Designing an antibody Fv against an Ohr peroxiredoxin

The binder covers a patch of helices and adjoining loops on a peroxiredoxin of the Ohr subfamily from Lactobacillales. All structures and effects described here come from a structural model and, though plausible, have not been checked by experiment.

Target: MDLFQNKALYHTEIVNADGLPGQVYVDEPHGLRLPVSSPLDSQAVGTNPEQLIGMALATCLNATIQAEEDRRGIPHQSQVRVVVELSKGSQGFEFFVDGQIMLPHLEQNQAEEFLKIAERRCPVSKLLAGSPNVKIRLVSPSN

Starting Fv: VH: EVQLVESGGGLVQPGGSLRLSCAASGYSISDDVVHWVRQAPGKGLEWIGGIDLVLNLTIFSPKFKGRFTISADTSKNTAYLQMNSLRAEDTAVYYCARLNDVNAFAYWGQGTLVTVSS VL: DIQMTQSPSSLSASVGDRVTITCRASSSISSLRVHWYQQKPGKAPKLLIYSASFLESGVPSRFSGSRSGTDFTLTISSLQPEDFATYYCQQSRRRSTFGQGTKVEIK

The predicted pose of the binder on its target:
Amino acid sequence: MDLFQNKALYHTEIVNADGLPGQVYVDEPHGLRLPVSSPLDSQAVGTNPEQLIGMALATCLNATIQAEEDRRGIPHQSQVRVVVELSKGSQGFEFFVDGQIMLPHLEQNQAEEFLKIAERRCPVSKLLAGSPNVKIRLVSPSN
Amino acid sequence: EVQLVESGGGLVQPGGSLRLSCAASGYSISDDVVHWVRQAPGKGLEWIGGIDLVLNLTIFSPKFKGRFTISADTSKNTAYLQMNSLRAEDTAVYYCARLNDVNAFAYWGQGTLVTVSS
Amino acid sequence: DIQMTQSPSSLSASVGDRVTITCRASSSISSLRVHWYQQKPGKAPKLLIYSASFLESGVPSRFSGSRSGTDFTLTISSLQPEDFATYYCQQSRRRSTFGQGTKVEIK
């Protein structure tokens, strides 16, 4: 039984052969390459797993929201901020992720319904579903 | 699966009014936008507008504002296109349609013909 | 709103010909928001290509889509009898607009 779909719309391969510190890269000619190091290192340079997870979620959520704005004919005015924290849990290091969505162009009850749609349709949010360490919520300018 | 069925087309005189229905099945119209698209005989596709019940919004192509309104009845899972002050150039097949997750019109009804003629 | 200018308005071709249809967007738009439809007489449009270059399920591989700047292209590499139809491009950012259509007729 194959666990992967054979009808992929996009294929990419990411490699890290160094761990931390080192590089992570897209394995193709002229592919993106980023230096990586531990955020706990006083000499840290480049990015880290915490930032990469945060970037993936912030990007995917706001792209999903933009598509929902487009299909409803409203201007794209949303902002997504993702806070990622590294902490020790009972079984070692864990990430905690707080996805904060601002929808200044919607009333509160409309924004709450929009959030449900965005979570349901966002591929990264779906990948992270079921983790107690991930929260996605509305924020406002006055909070 | 998802199905859309238009009804209410027919012959109407210039200046008259007509209400078209789009009965949806396989999903709730409360969860997504219902769009209307028309096509005059021998002519191209023309997007009219849509209704979103989540945000309580209607959106129209600028061409159609003022004469057409879009409404819905969630208890019947049906959207409506109300057309007033009809003119000969409004003669067309009227479709309702729904977008897929990448905002392409993947779901269409079979259309209903409106003929505006004396 | 972004207008889609489609050309040609019609063309005549023979089975086996390579056919190319172009849409130009009036301003910059993401490939994700440009789609192609096939329509046969008396039928509703059928989604053919979404997001400029991805084939809808069940669409033969002789169809392809591409982009150069604001120009979007639908190509049929070897025209088949069932491909005689009218083709439309459409942009889906905010307020949808369609190209004027291209009727592909047998020569």

Numbering runs sequentially along each chain. Binder residues are marked VH or VL, and unmarked residues belong to the target. Each mutant is built on the baseline, the best design so far, and compared with it.

1. Q: VH D52 forms a salt bridge with R72, the VH N100 backbone hydrogen-bonds to R71, and VL R33 pairs with D70. What do VH D52S, VH N100M and VL R33K do together? A: They are predicted to diminish binding greatly, and the model cannot place the Fv reliably. Serine lacks the charge to pair with R72, a possible cause, though any of the changes could contribute.

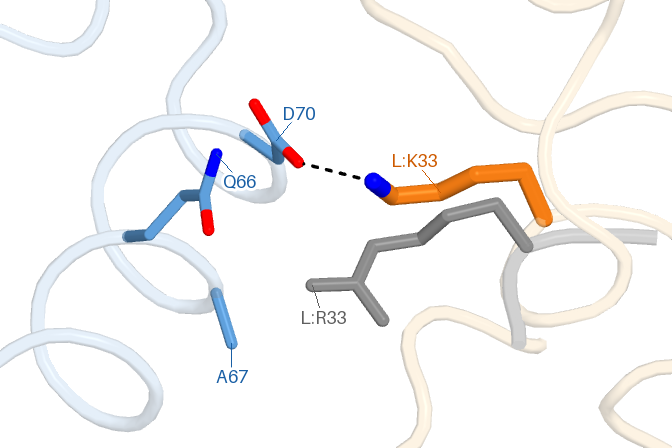
VL R33K near Q66, A67 and D70, with the old side chain gray, the new one orange and target residues blue. Dashes in these pictures mark polar contacts in a single prediction; the text follows the consensus of the predictions, so the two can differ.

2. Q: VH D32 pairs with R71 and R121, while VL R93 grazes D70. How do VH D32L and VL R93T fare? A: Predicted affinity falls sharply, and no dependable pose emerges. Each change removes a charge complementary to the nearby target surface, but their effects cannot be separated.

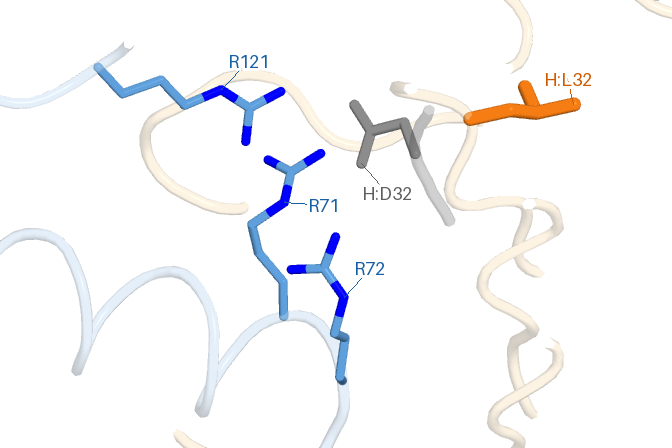
VH D32L near R71, R72 and R121.

3. Q: VH L55 nestles among R72, L106, Q110 and F114, VH N103 hydrogen-bonds to A67 and R71, and VL F54 rests on L9. What follows from VH L55R, VH N103S and VL F54L? A: By the model, this mutant is far less likely to bind, and its position is uncertain. An arginine may be ill suited to a partly greasy site beside R72.

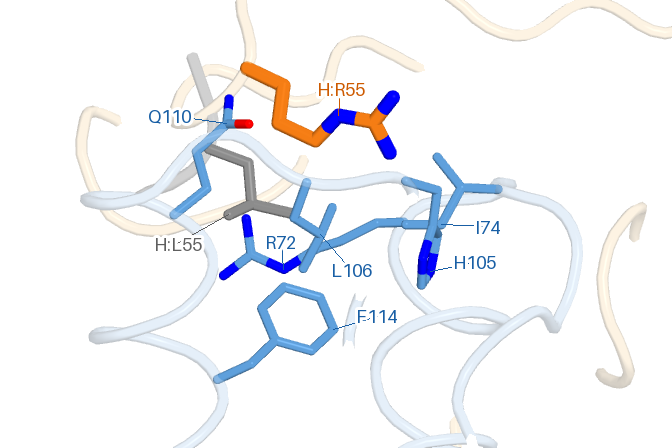
VH L55R near R72, L106, Q110 and F114.

4. Q: VH D52 and VL R33 form salt bridges with R72 and D70, respectively. What about VH D52E with VL R33Y? A: The mutant is expected to be a weaker binder. Glutamate keeps the R72 bridge, while tyrosine offers D70 a hydrogen bond in place of a charge. That trade may be the cost, or the longer acid may disturb VH L55, which loses its backbone bond to Q110.

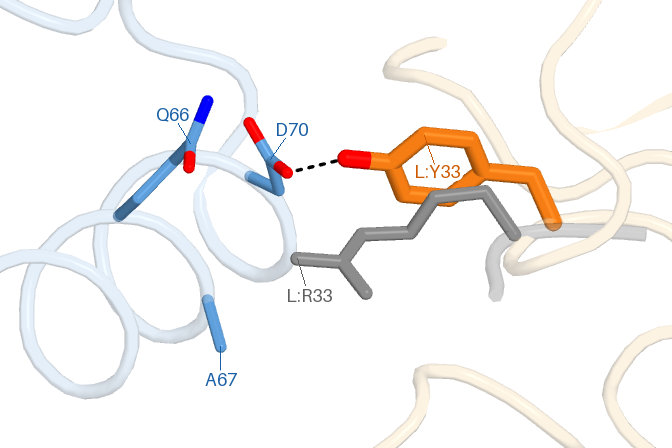
VL R33Y near Q66, A67 and D70.

5. Q: VH V33 lies against R72, VH L99 against R71, and VL R94 against G73 and P75. What happens with VH V33I, VH L99Y and VL R94G? A: Predicted affinity rises, and all three changes enter the baseline. Isoleucine reaches both R71 and R72, tyrosine keeps the R71 contacts, and the glycine backbone hydrogen-bonds to D70. VH H35 also gains a bond to the R71 backbone. A closer fit around this helix end may explain the shared gain.

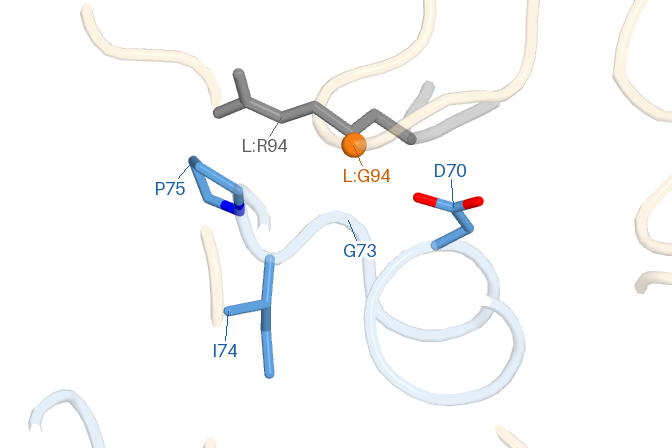
VL R94G near D70, G73, I74 and P75.

6. Q: VH H35 bonds to the R71 backbone, and VH Y99 packs against R71. What is the effect of VH H35Q and VH Y99H? A: The pair is computed to be unfavorable. Both new residues hydrogen-bond to the R71 backbone and the packing persists, so the contacts offer no clear explanation.

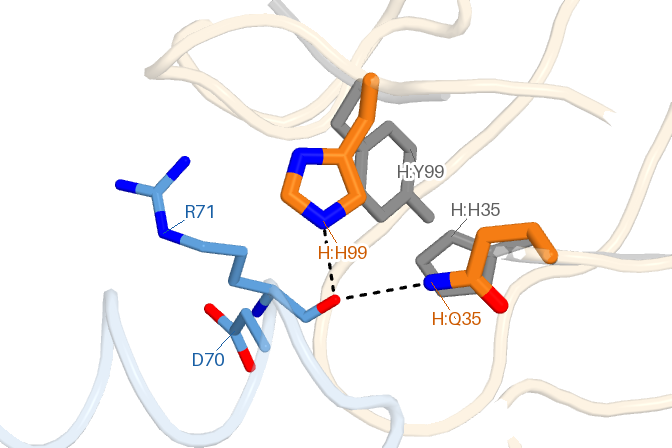
VH Y99H and VH H35Q near D70 and R71.

7. Q: VH D32 pairs with R71, and VH D52 with R72. Where do VH D32E and VH D52A lead? A: A much weaker binder is expected, with no trustworthy pose. Glutamate retains a charge and alanine does not, making the loss of R72's partner the likelier cause.

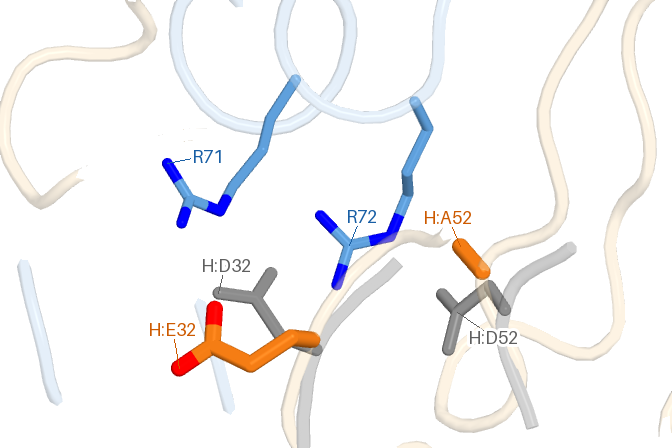
VH D32E and VH D52A near R71 and R72, overlaid on the baseline pose.

8. Q: VH L55 now contacts Q110, E113 and F114, VH Y99 contacts R71, and VL R95 leans on P75. How does the model treat VH L55H, VH Y99K and VL R95Y? A: It finds the mutant far less likely to bind and settles on no pose. Lysine could repel R71, and histidine may suit F114 less well than leucine does.

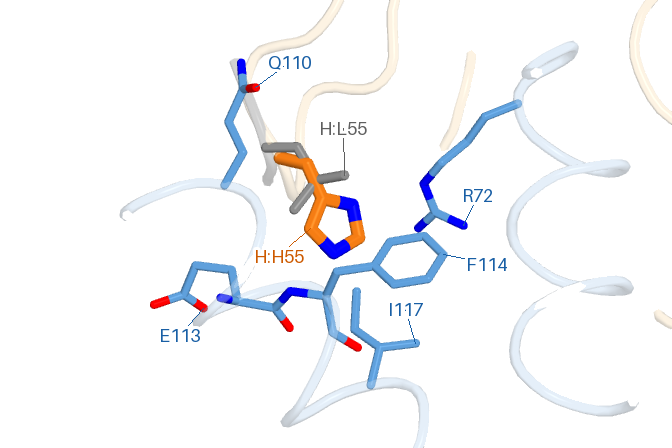
VH L55H near Q110, E113 and F114, overlaid on the baseline pose.

9. Q: VH I33 touches R71 and R72, VH V34 has no lasting target contact, and VL S92 brushes D70. What comes of VH I33T, VH V34F and VL S92L? A: Predicted affinity is about the same, and the baseline stays. Threonine keeps R72 but loses R71, leucine packs against D70, and phenylalanine remains out of contact. Small gains and losses may cancel.

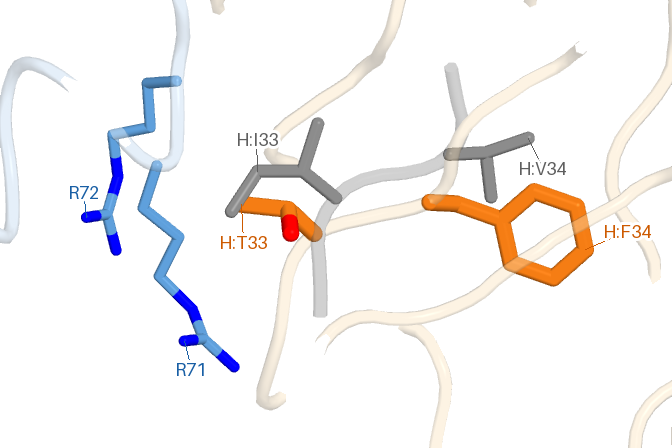
VH I33T and VH V34F near R71 and R72.

10. Q: VH D32 and VH D52 pair with R71 and R72, and VH D101 skims R71. What if they change to VH D32F, VH D52H and VH D101A? A: This is predicted to diminish binding severely, leaving no reliable pose. Stripping so much negative charge from opposite the arginines probably removes the attraction that orients VH.

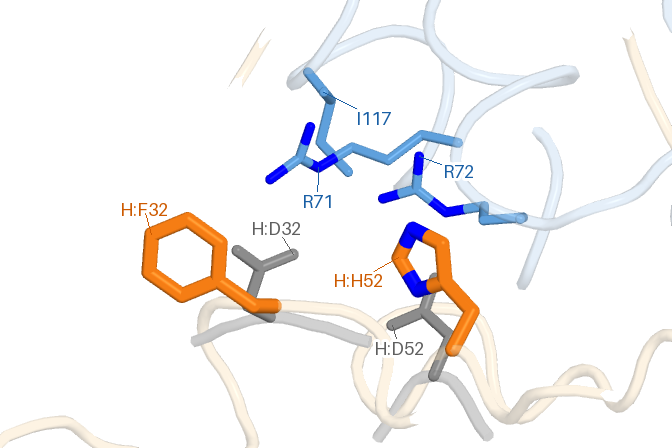
VH D52H and VH D32F near R71, R72 and I117, overlaid on the baseline pose.

11. Q: Around D70, VL S92 makes light contact, VL R93 a salt bridge and VL G94 a backbone hydrogen bond. What do VL S92R, VL R93S and VL G94R bring? A: Predicted affinity falls. VL R92 takes over the bridge, VL S93 loses contact and VL R94 rests on G73. The Fv shifts, pulling VH H35 from R71 and VH L55 from E113 and F114. Where the positive charge sits seems to matter, as may the room glycine leaves.

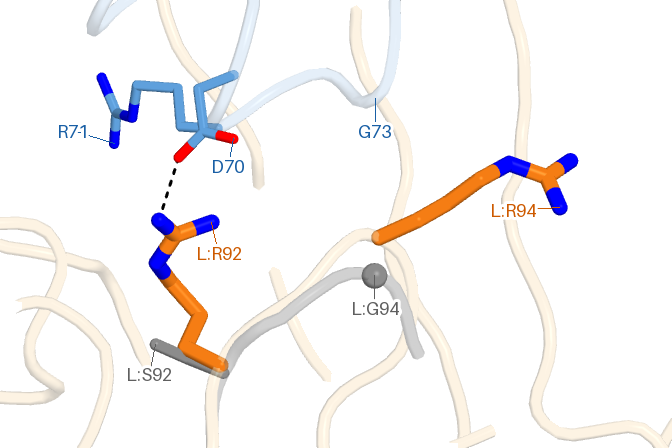
VL G94R and VL S92R near D70, R71 and G73, with the baseline overlaid on the new pose.

12. Q: VH L55 sits against Q110, E113 and F114, while VL R33 and VL G94 both engage D70. How do VH L55I, VL R33D and VL G94N turn out? A: They are computed to be strongly unfavorable. Isoleucine keeps leucine's contacts, and asparagine bonds backbone to backbone with G73. The aspartate faces D70, so repulsion is the likeliest cause, and VH H35 and VH Y99 also lose their bonds to R71.

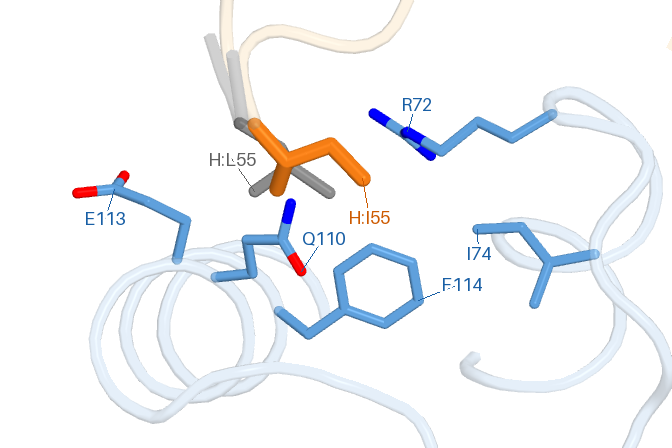
VH L55I near R72, Q110, E113 and F114.

13. Q: VH D32 pairs with R71, VH L55 packs against E113 and F114, and VH L57 touches I74. What is the result of VH D32E, VH L55E and VH L57S? A: The mutant is much less likely to bind, by the model, which cannot place it with confidence. Both leucines give way to polar residues, and the glutamate at VH 55 could repel E113.

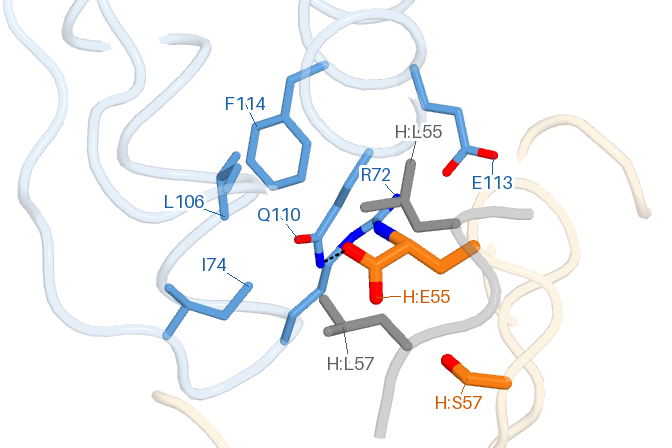
VH L55E and VH L57S near I74, Q110, E113 and F114.

14. Q: VH N56 grazes Q110, VL S92 grazes D70, and VL R95 packs against P75. What about VH N56G, VL S92H and VL R95G? A: A weaker binder is expected. Neither glycine holds a contact, histidine only brushes D70, and VH H35 and VH Y99 lose their bonds to R71. Lost packing and more flexible loops may loosen the fit.

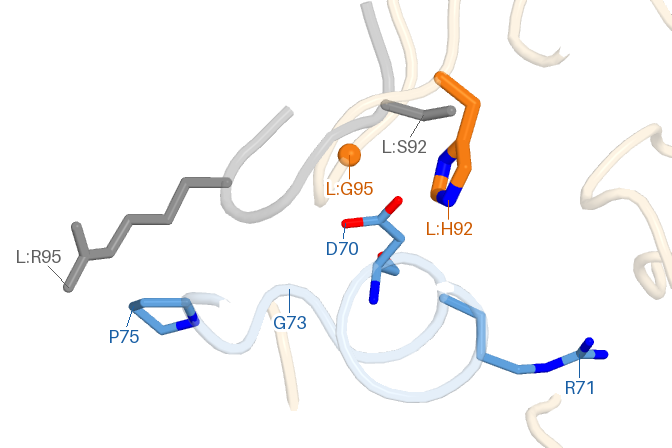
VL S92H and VL R95G near D70, R71, G73 and P75.

15. Q: VH S28 has no steady target contact, and VH I59 lies on G73 and I74. What do VH S28T and VH I59V do? A: They are predicted to boost binding, and both join the baseline. Threonine stays clear of the target, and valine only skims R72, G73 and I74. The smaller side chain may relieve crowding, but the contacts do not explain the gain.

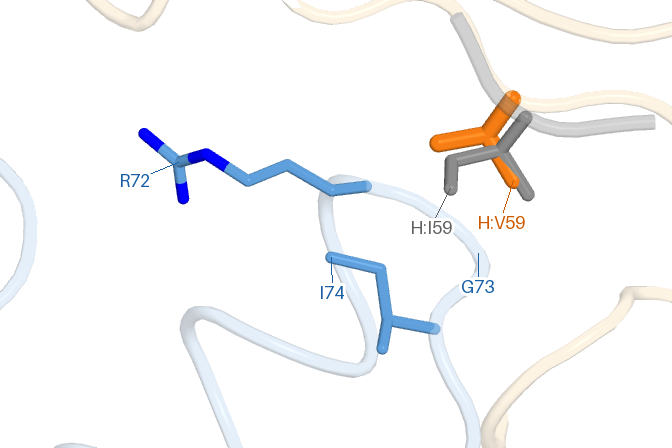
VH I59V near R72, G73 and I74.

16. Q: VH D32 pairs with R71, VH N103 hydrogen-bonds to R71 and the A67 backbone, and VL S96 makes no regular contact. How do VH D32S, VH N103V and VL S96P fare? A: The set is computed to be favorable and is carried into the baseline. Serine gives up the salt bridge, valine trades hydrogen bonds for packing on D70, and proline just reaches G73. That packing or a stiffer VL loop may help. The acid at VH 32 proves dispensable here, which casts suspicion on its companion changes in earlier mutants.

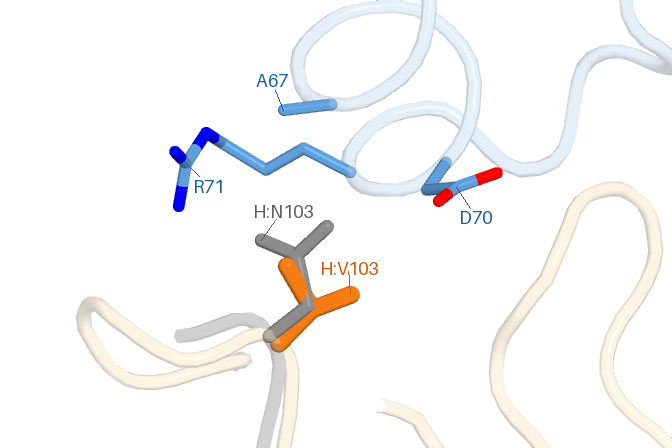
VH N103V near A67, D70 and R71.

17. Q: VH L57 now rests on Q110, and the VH N100 backbone bonds to R71. What follows from VH L57H and VH N100K? A: Predicted affinity falls. Histidine still touches Q110, but lysine loses R71, perhaps through repulsion. Elsewhere, VL R93 loses its D70 bridge and VH N56 its backbone bond to Q110.

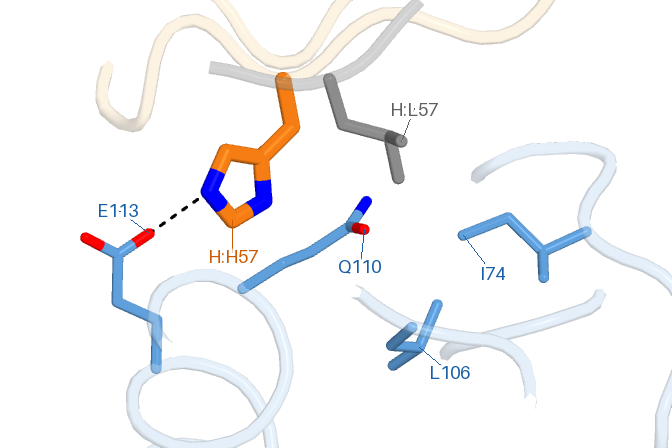
VH L57H near I74, L106, Q110 and E113.

The best design is mutant 16, which carries VH S28T, D32S, V33I, I59V, L99Y and N103V, plus VL R94G and S96P. It is expected to be a much stronger binder than the start, although the modelled interface is only moderately certain.

Final Fv: VH: EVQLVESGGGLVQPGGSLRLSCAASGYTISDSIVHWVRQAPGKGLEWIGGIDLVLNLTVFSPKFKGRFTISADTSKNTAYLQMNSLRAEDTAVYYCARYNDVVAFAYWGQGTLVTVSS VL: DIQMTQSPSSLSASVGDRVTITCRASSSISSLRVHWYQQKPGKAPKLLIYSASFLESGVPSRFSGSRSGTDFTLTISSLQPEDFATYYCQQSRGRPTFGQGTKVEIK

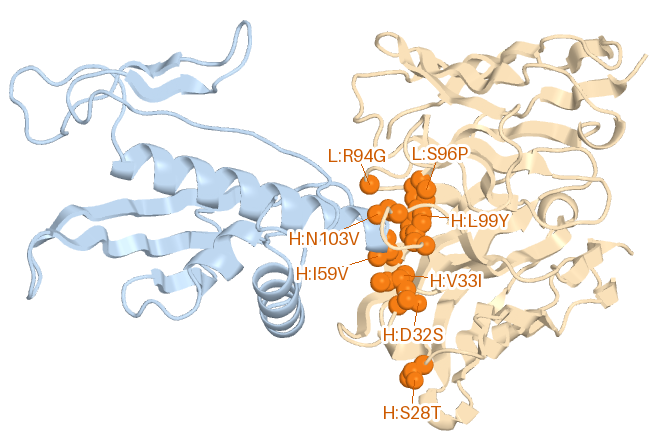
The final complex, with the target pale blue, the binder pale orange and side chains that differ from the start as orange spheres.

The predictions favor a binder centered on D70, R71 and R72, though no change was tested alone. R72 prefers a short acid at VH 52. D70 prefers arginines at VL 33 and VL 93, alongside the backbone of a glycine at VL 94. R71 is well served by packing from VH I33 and VH Y99 and hydrogen bonds from VH H35 and the VH N100 backbone, without needing an acid at VH 32. At the edges, the model favors leucines at VH 55 and VH 57 against Q110, E113 and F114, valine at VH 59, and VL R95 against P75.

The predictions argue against neutralizing VH 52, putting an acid opposite D70, placing lysine beside R71, or using a polar or charged residue at VH 55.